The target is an immunoglobulin I-set domain-containing protein from Parachela.

Target sequence: MSGMRKSPQITQKMSLHEAGDGSNLSIELRCTSHSEPQIAWLVNSAQVQDGGKYKLVFRKEGGADTYYASLTATGTTKNTSAPTKYEVRLRNDAGESMAWIQSFLG

Starting nanobody, numbered sequentially: EVQLVESGGGVVQPGGSLRLSCAASGSDFSIYNVAWYRQAPGKQRELVALIYDDGTARSADSVKGRFTISRVNAKDTVYLQMNSLRPEDTALYYCYMQGDVTPGIEEYWGQGTLVTVSS

Backbone model:
Amino acid sequence: MSGMRKSPQITQKMSLHEAGDGSNLSIELRCTSHSEPQIAWLVNSAQVQDGGKYKLVFRKEGGADTYYASLTATGTTKNTSAPTKYEVRLRNDAGESMAWIQSFLG
Amino acid sequence: EVQLVESGGGVVQPGGSLRLSCAASGSDFSIYNVAWYRQAPGKQRELVALIYDDGTARSADSVKGRFTISRVNAKDTVYLQMNSLRPEDTALYYCYMQGDVTPGIEEYWGQGTLVTVSS
Repeated sequence: MSGMRKSPQITQKMSLHEAGDGSNLSIELRCTSHSEPQIAWLVNSAQVQDGGKYKLVFRKEGGADTYYASLTATGTTKNTSAPTKYEVRLRNDAGESMAWIQSFLG
Repeated sequence: EVQLVESGGGVVQPGGSLRLSCAASGSDFSIYNVAWYRQAPGKQRELVALIYDDGTARSADSVKGRFTISRVNAKDTVYLQMNSLRPEDTALYYCYMQGDVTPGIEEYWGQGTLVTVSS
């Protein structure tokens, strides 16, 4: 039995970078998948779309089964009472994978 | 098997200092983001400080300038240096460790270490 049919596999761990003044942040990761996955980004469990506060990028890289994903949030402010949870969901025909990271910026 | 063990809690007077330690075993600690949370009686658990796997450290405004999170990956240990302690810092402090593991996410919590700030 081949193991080729797998949910998307995160190969570059989700990382978060904050602008020095706290006014924006970016999150990026990479995955492999045998077919182009569907992607969704959630902020505090609510799905967000490309545009306005959020810029979402999802693209295949090179000639391999590797994909790049990022979220950039602008106009962020520091939340002193609760962190903001940034979550990505990646789905192909074999299943779903997810990752999330927290920031004081939201 | 990954395990987190906190230590360093105790009773201290206002203005005092404590250093909390969180030691991890059973995994390569350097690949994880680590955080300290605290929970005071009757309150929700809150994020106090976090340190990403690249060493970038952040803290809540309520503790900014007083608490510093750091990591020593060679010891599989994360520290929370707490200075200028106040009664409102009284809480059970939890170490939390998170890493991406496809298809999900690995999360680990310690049992907590109690910090009491009282005169």

Every structure and binding outcome here was predicted, and nothing was measured.

## Variant 1

In the L50Q, S59F, E107V variant, the binder's predicted hold on the target was far weaker, with no reliable pose. In the parent, CDR2's Leu50 had rested on target Phe104, the Ser59 backbone had hydrogen-bonded to target Lys78, and CDR3's Glu107 had lain against target Trp100. Polar glutamine may have suited Phe104 poorly, but any of the edits could have been responsible.

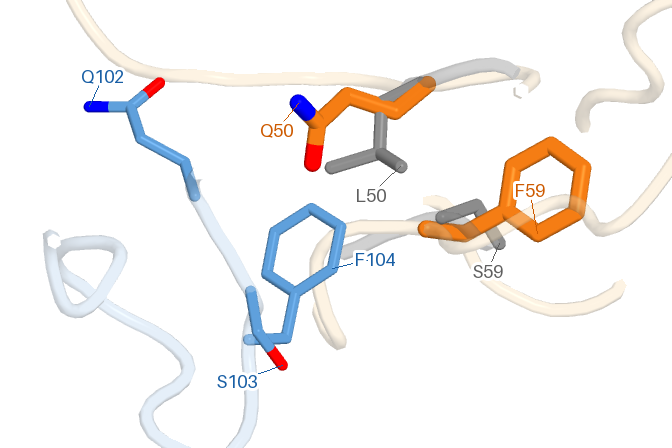
L50Q and S59F overlaid on the parent's pose near target Gln102, Ser103 and Phe104, with old side chains gray, new ones orange and target residues blue. Dashes in these pictures mark polar contacts in a single prediction; only those that persist from model to model count as bonds in the text.

## Variant 2

With R58K, D100Y and I105G applied, binding was presumably maintained. Lys58, positive like arginine, kept the salt bridge to target Glu18. In CDR3, Tyr100 extended the aspartate's contact with target Lys13 to Met14 and Ala99. Gly105 traded packing on target Ala99 and Trp100 for a backbone hydrogen bond with Met98. Gains and losses may have cancelled, and the parent stayed.

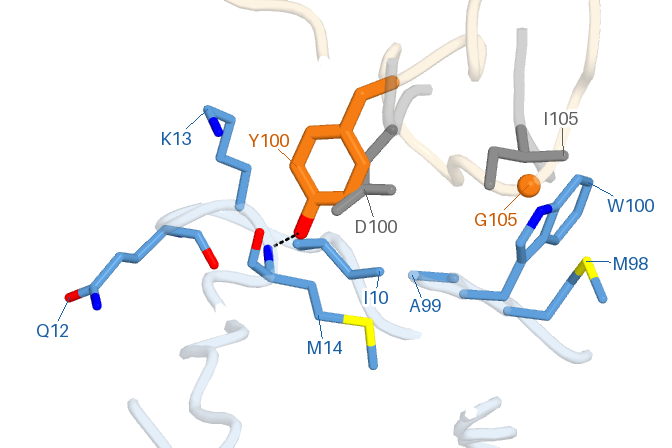
D100Y and I105G beside target Lys13, Met14, Met98, Ala99 and Trp100.

## Variant 3

The I31V, Y52F and G104E substitutions sharply reduced predicted affinity and left the pose uncertain. Binder Ile31 and Gly104 had only grazed the target, whereas CDR2's Tyr52 had touched target Ile101 and hydrogen-bonded to the Gln102 backbone. Losing the tyrosine hydroxyl was one plausible cause, and stiffening CDR3 at its glycine another.

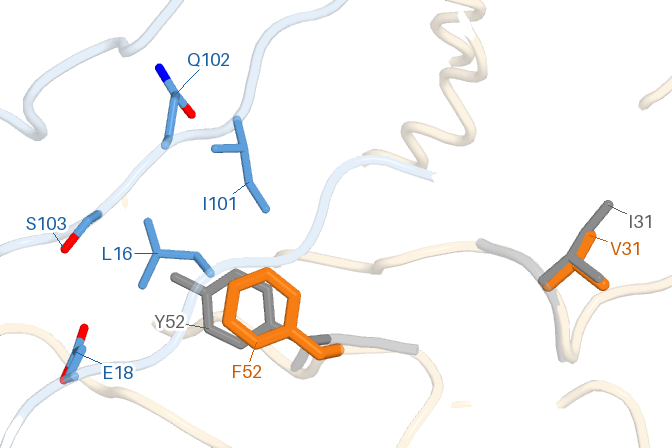
Y52F and I31V overlaid on the parent's pose, with target Leu16, Glu18, Ile101 and Gln102.

## Variant 4

The short version for S30D and I105T: likely better binding. Position 30 in CDR1 made no lasting contact before or after, and the smaller, more polar Thr105 lay against target Ala99 and Trp100 as isoleucine had. The contacts did not explain the gain. This variant became the parent.

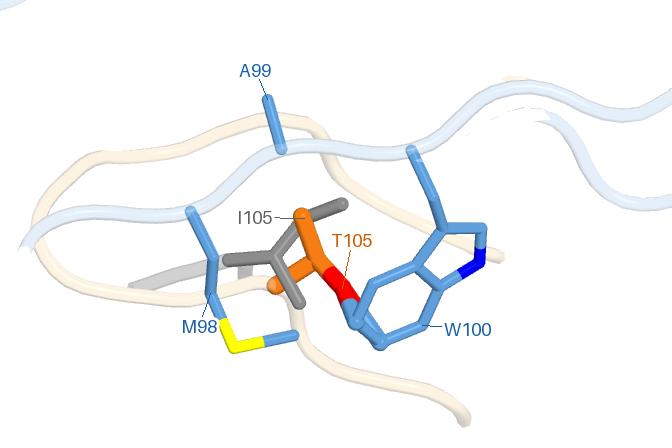
I105T beside target Met98, Ala99 and Trp100.

## Variant 5

Model output for L50V and G104A: severely impaired binding. Leu50 had brushed target Gln102, Ser103 and Phe104, while the shorter valine brushed only Phe104. Ala104 settled against target Met98, and neighbouring binder Thr105 lost target Ala99 but gained a hydrogen bond to the Trp100 backbone. These modest shifts did not readily account for so large a drop.

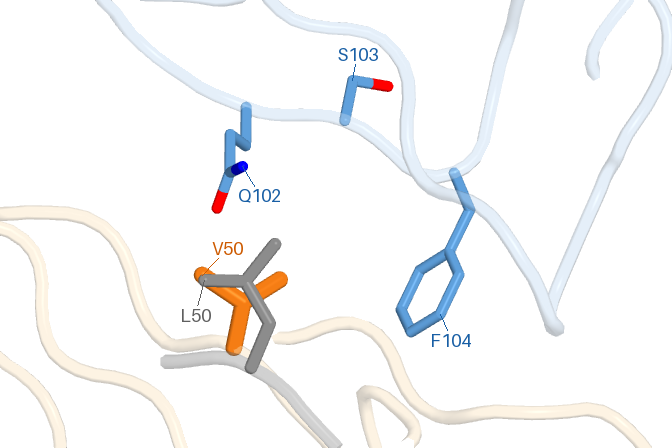
L50V near target Gln102, Ser103 and Phe104.

## Variant 6

In the L50F, D53G variant, the modelled grip on the target was much weaker, and no dependable pose emerged. Phenylalanine added bulk where leucine had lightly touched target Phe104. Glycine removed the carboxylate with which CDR2's Asp53 had formed a salt bridge to target Lys13. Either crowding or the lost charge pair could have mattered.

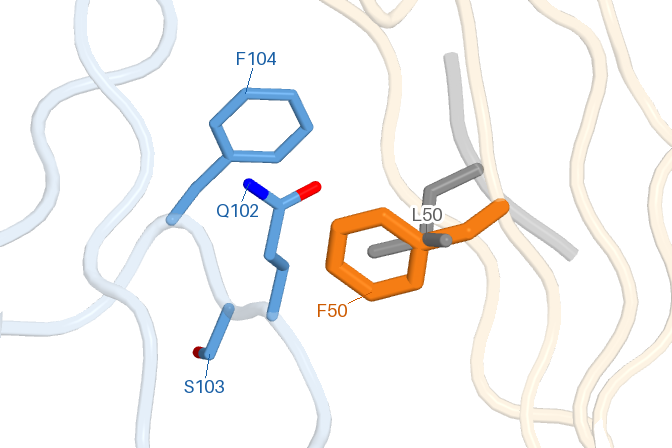
L50F near target Gln102, Ser103 and Phe104.

## Variant 7

With R58Q and V101Q applied, binding was presumably greatly reduced, and the binder's placement became uncertain. Arg58 had touched target Phe104 and formed a salt bridge with Glu18, which neutral glutamine could not do. CDR3's Val101 had made no stable contact, though replacing it might have changed the loop's shape.

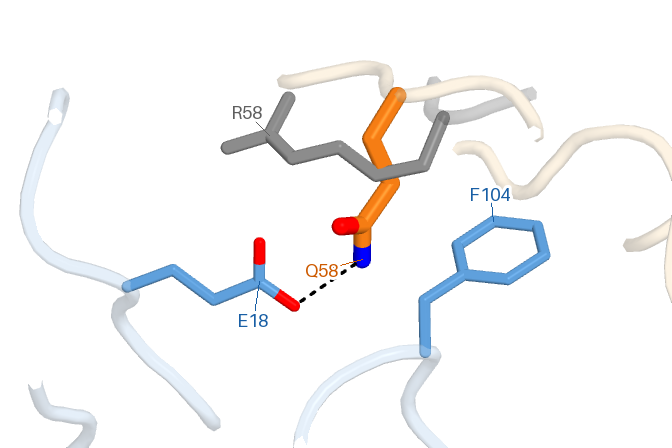
R58Q with target Glu18 and Phe104.

## Variant 8

The L50S, Y52H and D53K substitutions cut predicted affinity steeply, leaving no credible pose. Serine shrank the side chain near target Phe104, histidine replaced the tyrosine that had engaged target Ile101 and Gln102, and lysine reversed the charge facing target Lys13. Repulsion was plausible, but the three CDR2 changes could not be separated.

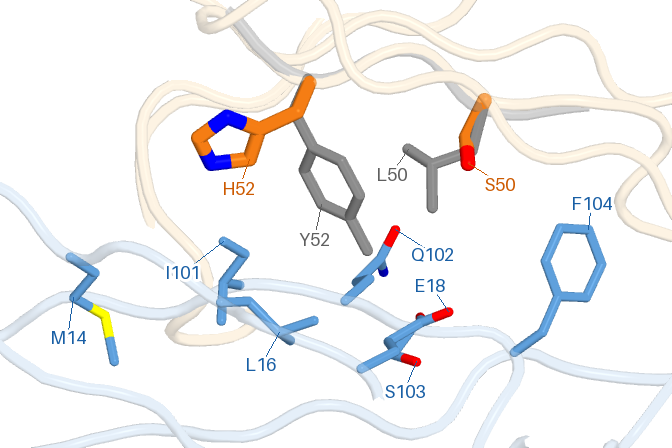
Y52H and L50S overlaid on the parent's pose, with target Leu16, Glu18, Ile101, Gln102 and Phe104.

## Variant 9

The short version for L50F and Y96A: likely no change. Phe50 packed against target Gln102 and Phe104, which leucine had only skimmed. Ala96, at the base of CDR3, gave up tyrosine's faint contact with target Trp100 and Gln102. Phenylalanine could thus fit at position 50, casting suspicion on D53G in variant 6, unless Y96A compensated here. The parent was retained.

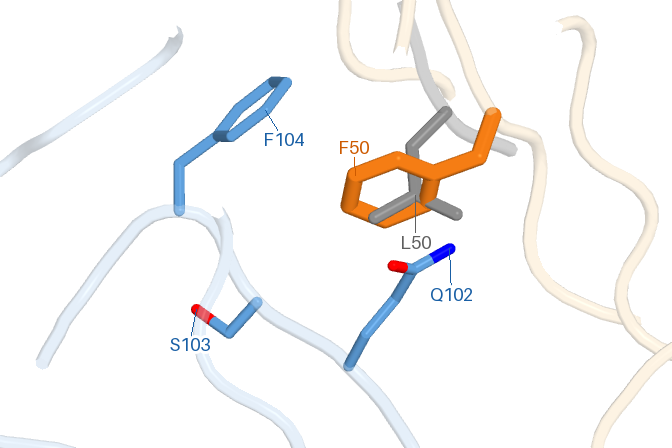
L50F beside target Gln102, Ser103 and Phe104.

## Variant 10

Model output for R58N, T102P and P103G: improved binding. Asn58 replaced the salt bridge with hydrogen bonds to target Glu18 and Lys78 while still touching Phe104, so a positive charge was evidently not essential here. Binder Tyr52 also gained a hydrogen bond to target Glu18 and contact with Leu16.

In CDR3, Pro102 stayed against target Gln9 and bonded backbone to backbone with Ile10, where threonine had also made a hydrogen bond. Gly103 lost proline's backbone bond to target Met98. Shifting the rigid proline may have fitted the loop better to the target's strands, though no edit was isolated. All three were carried forward.

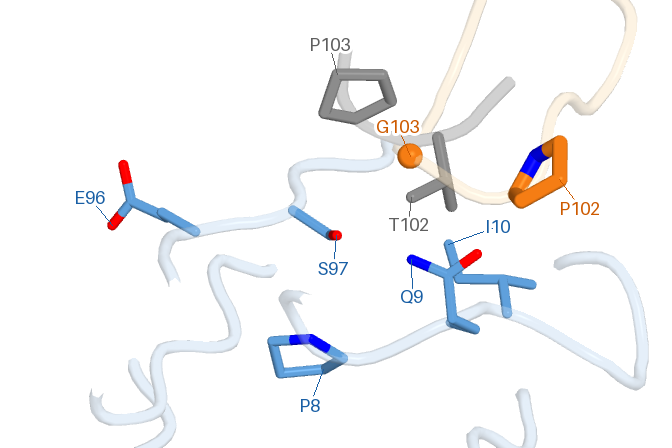
T102P and P103G near target Pro8, Gln9, Ile10 and Ser97.

## Variant 11

In the G104D, E107Q variant, the computed hold was far weaker, with no trustworthy pose. Gly104 had sat lightly against target Ile10 and Met98, and Glu107 against target Trp100. Glutamine preserved glutamate's size, so the likelier trouble was losing a glycine, which permits backbone angles that other residues resist.

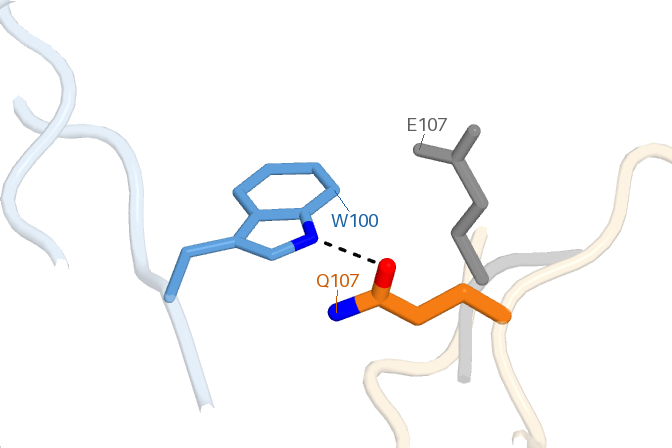
E107Q with target Trp100.

## Variant 12

With Y32D and L50E applied, binding was presumably much reduced, and the pose was unresolved. CDR1's Tyr32 had made no consistent contact, while Leu50 had leaned on target Phe104. Burying a carboxylate against that ring would probably be costly, although Y32D might also have disturbed its loop.

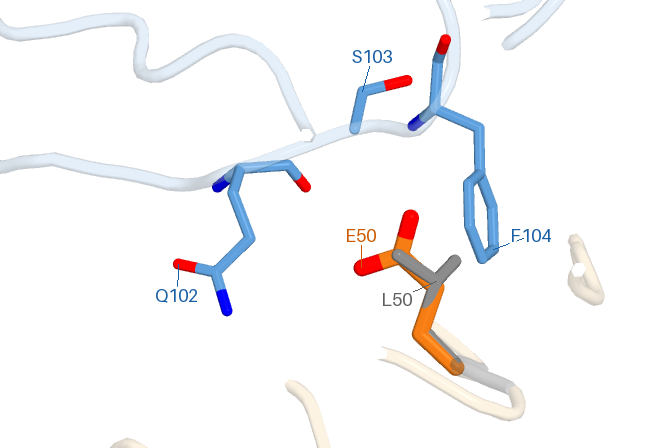
L50E overlaid on the parent's pose near target Gln102, Ser103 and Phe104.

## Variant 13

The L50E, Y52H and P102N substitutions greatly lowered predicted affinity and gave no convincing pose. Glutamate again replaced the leucine facing target Phe104. Tyr52 had touched target Leu16 and Ile101 and hydrogen-bonded to Glu18 and Ser103, a span probably too long for histidine. Asparagine also removed the rigidity of Pro102 beside target Gln9 and Ile10.

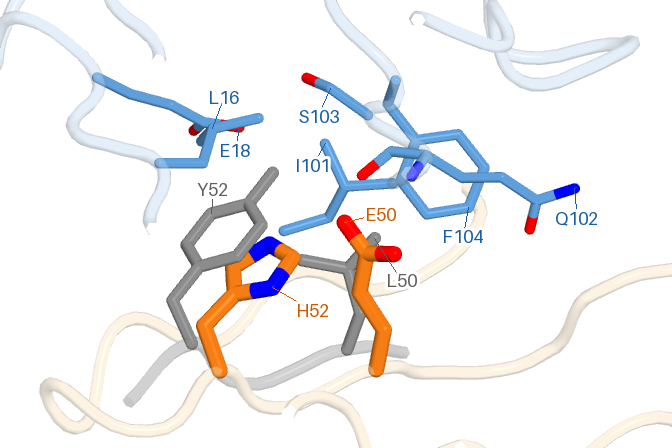
Y52H and L50E with target Leu16, Glu18, Ile101, Ser103 and Phe104.

## Variant 14

The short version for D30M and T105V: likely far worse binding. Neither residue at position 30 held a steady contact. In this parent, Thr105 had touched target Ala99 and Trp100 and hydrogen-bonded to the backbones of Met98 and Trp100. Valine, similar in shape but lacking the hydroxyl, kept only Ala99, and binder Pro102 lost its bond to target Ile10. The hydroxyl may have anchored this version of CDR3, although earlier versions managed without it and D30M could have contributed.

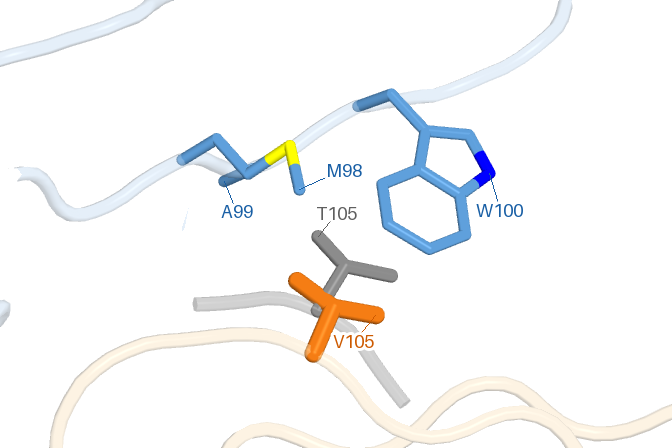
T105V beside target Met98, Ala99 and Trp100.

## Variant 15

Model output for T56F and D100W: better binding. In CDR2, Phe56 reached target Glu18, where threonine had made no lasting contact. Like the aspartate before it, binder Trp100 touched target Ile10 and Lys13, but it added Thr11 and a hydrogen bond to the Ile10 backbone. Binder Asp53 stopped packing against target Lys13 yet kept the salt bridge. The two rings probably covered more of the target's surface, and both were kept in the new parent.

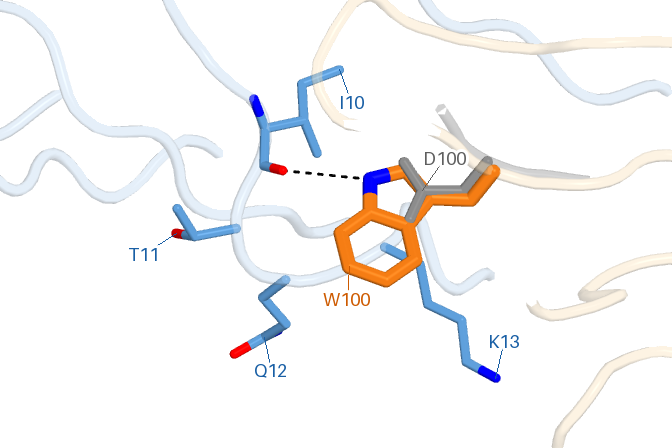
D100W beside target Ile10, Thr11, Gln12 and Lys13.

## Variant 16

In the L50G, G104S variant, the predicted hold was much weaker, and no clear pose remained. Gly50 had no side chain to replace leucine's against target Phe104, and serine displaced the glycine that had skimmed target Ile10 and Met98. A cavity or a strained loop could each have been the cause.

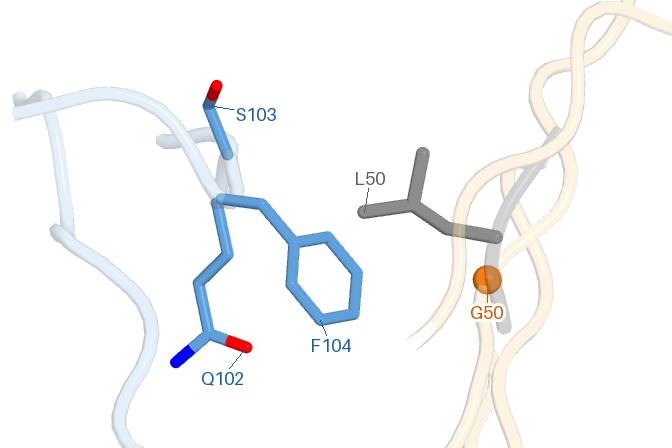
L50G near target Gln102, Ser103 and Phe104.

## What the predictions favor

The best design was variant 15, which carried S30D, T56F, R58N, D100W, T102P, P103G and I105T. It had a confidently modelled interface and was predicted to bind far better than the start.

Final sequence: EVQLVESGGGVVQPGGSLRLSCAASGSDFDIYNVAWYRQAPGKQRELVALIYDDGFANSADSVKGRFTISRVNAKDTVYLQMNSLRPEDTALYYCYMQGWVPGGTEEYWGQGTLVTVSS

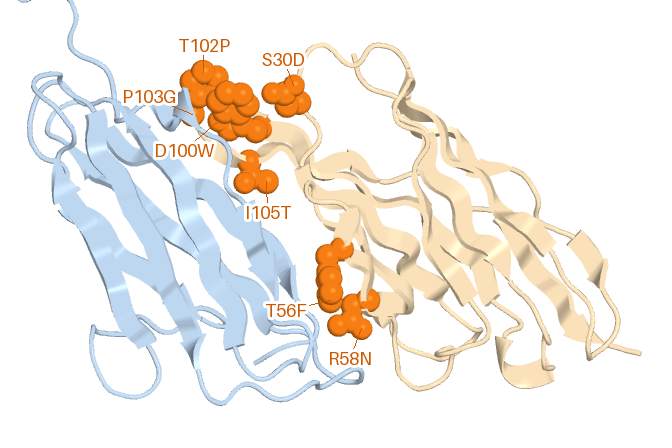
The final complex, with the target pale blue, the binder pale orange and side chains that differ from the start as orange spheres.

The predictions favor nonpolar cover for target Phe104, supplied by binder Leu47, Ala60 and a large hydrophobe at position 50, preferably leucine. They favor tyrosine at binder position 52, whose ring met target Leu16 and Ile101 while it hydrogen-bonded to Glu18 and Ser103. Target Glu18 also suited a hydrogen-bond donor at 58 and a ring at 56. Target Lys13 and Lys78 called for acidic partners, Asp53 and Asp61.

In CDR3, the models favor bonding to the backbone of the target's strands: binder Trp100 and Pro102 to Ile10, and binder Thr105 to Met98 and Trp100.

They argue against small or polar residues at binder position 50, replacing Tyr52 or Asp53, valine at 105, and any side chain in place of Gly104. Because every variant combined edits, these preferences remain inferences from combinations.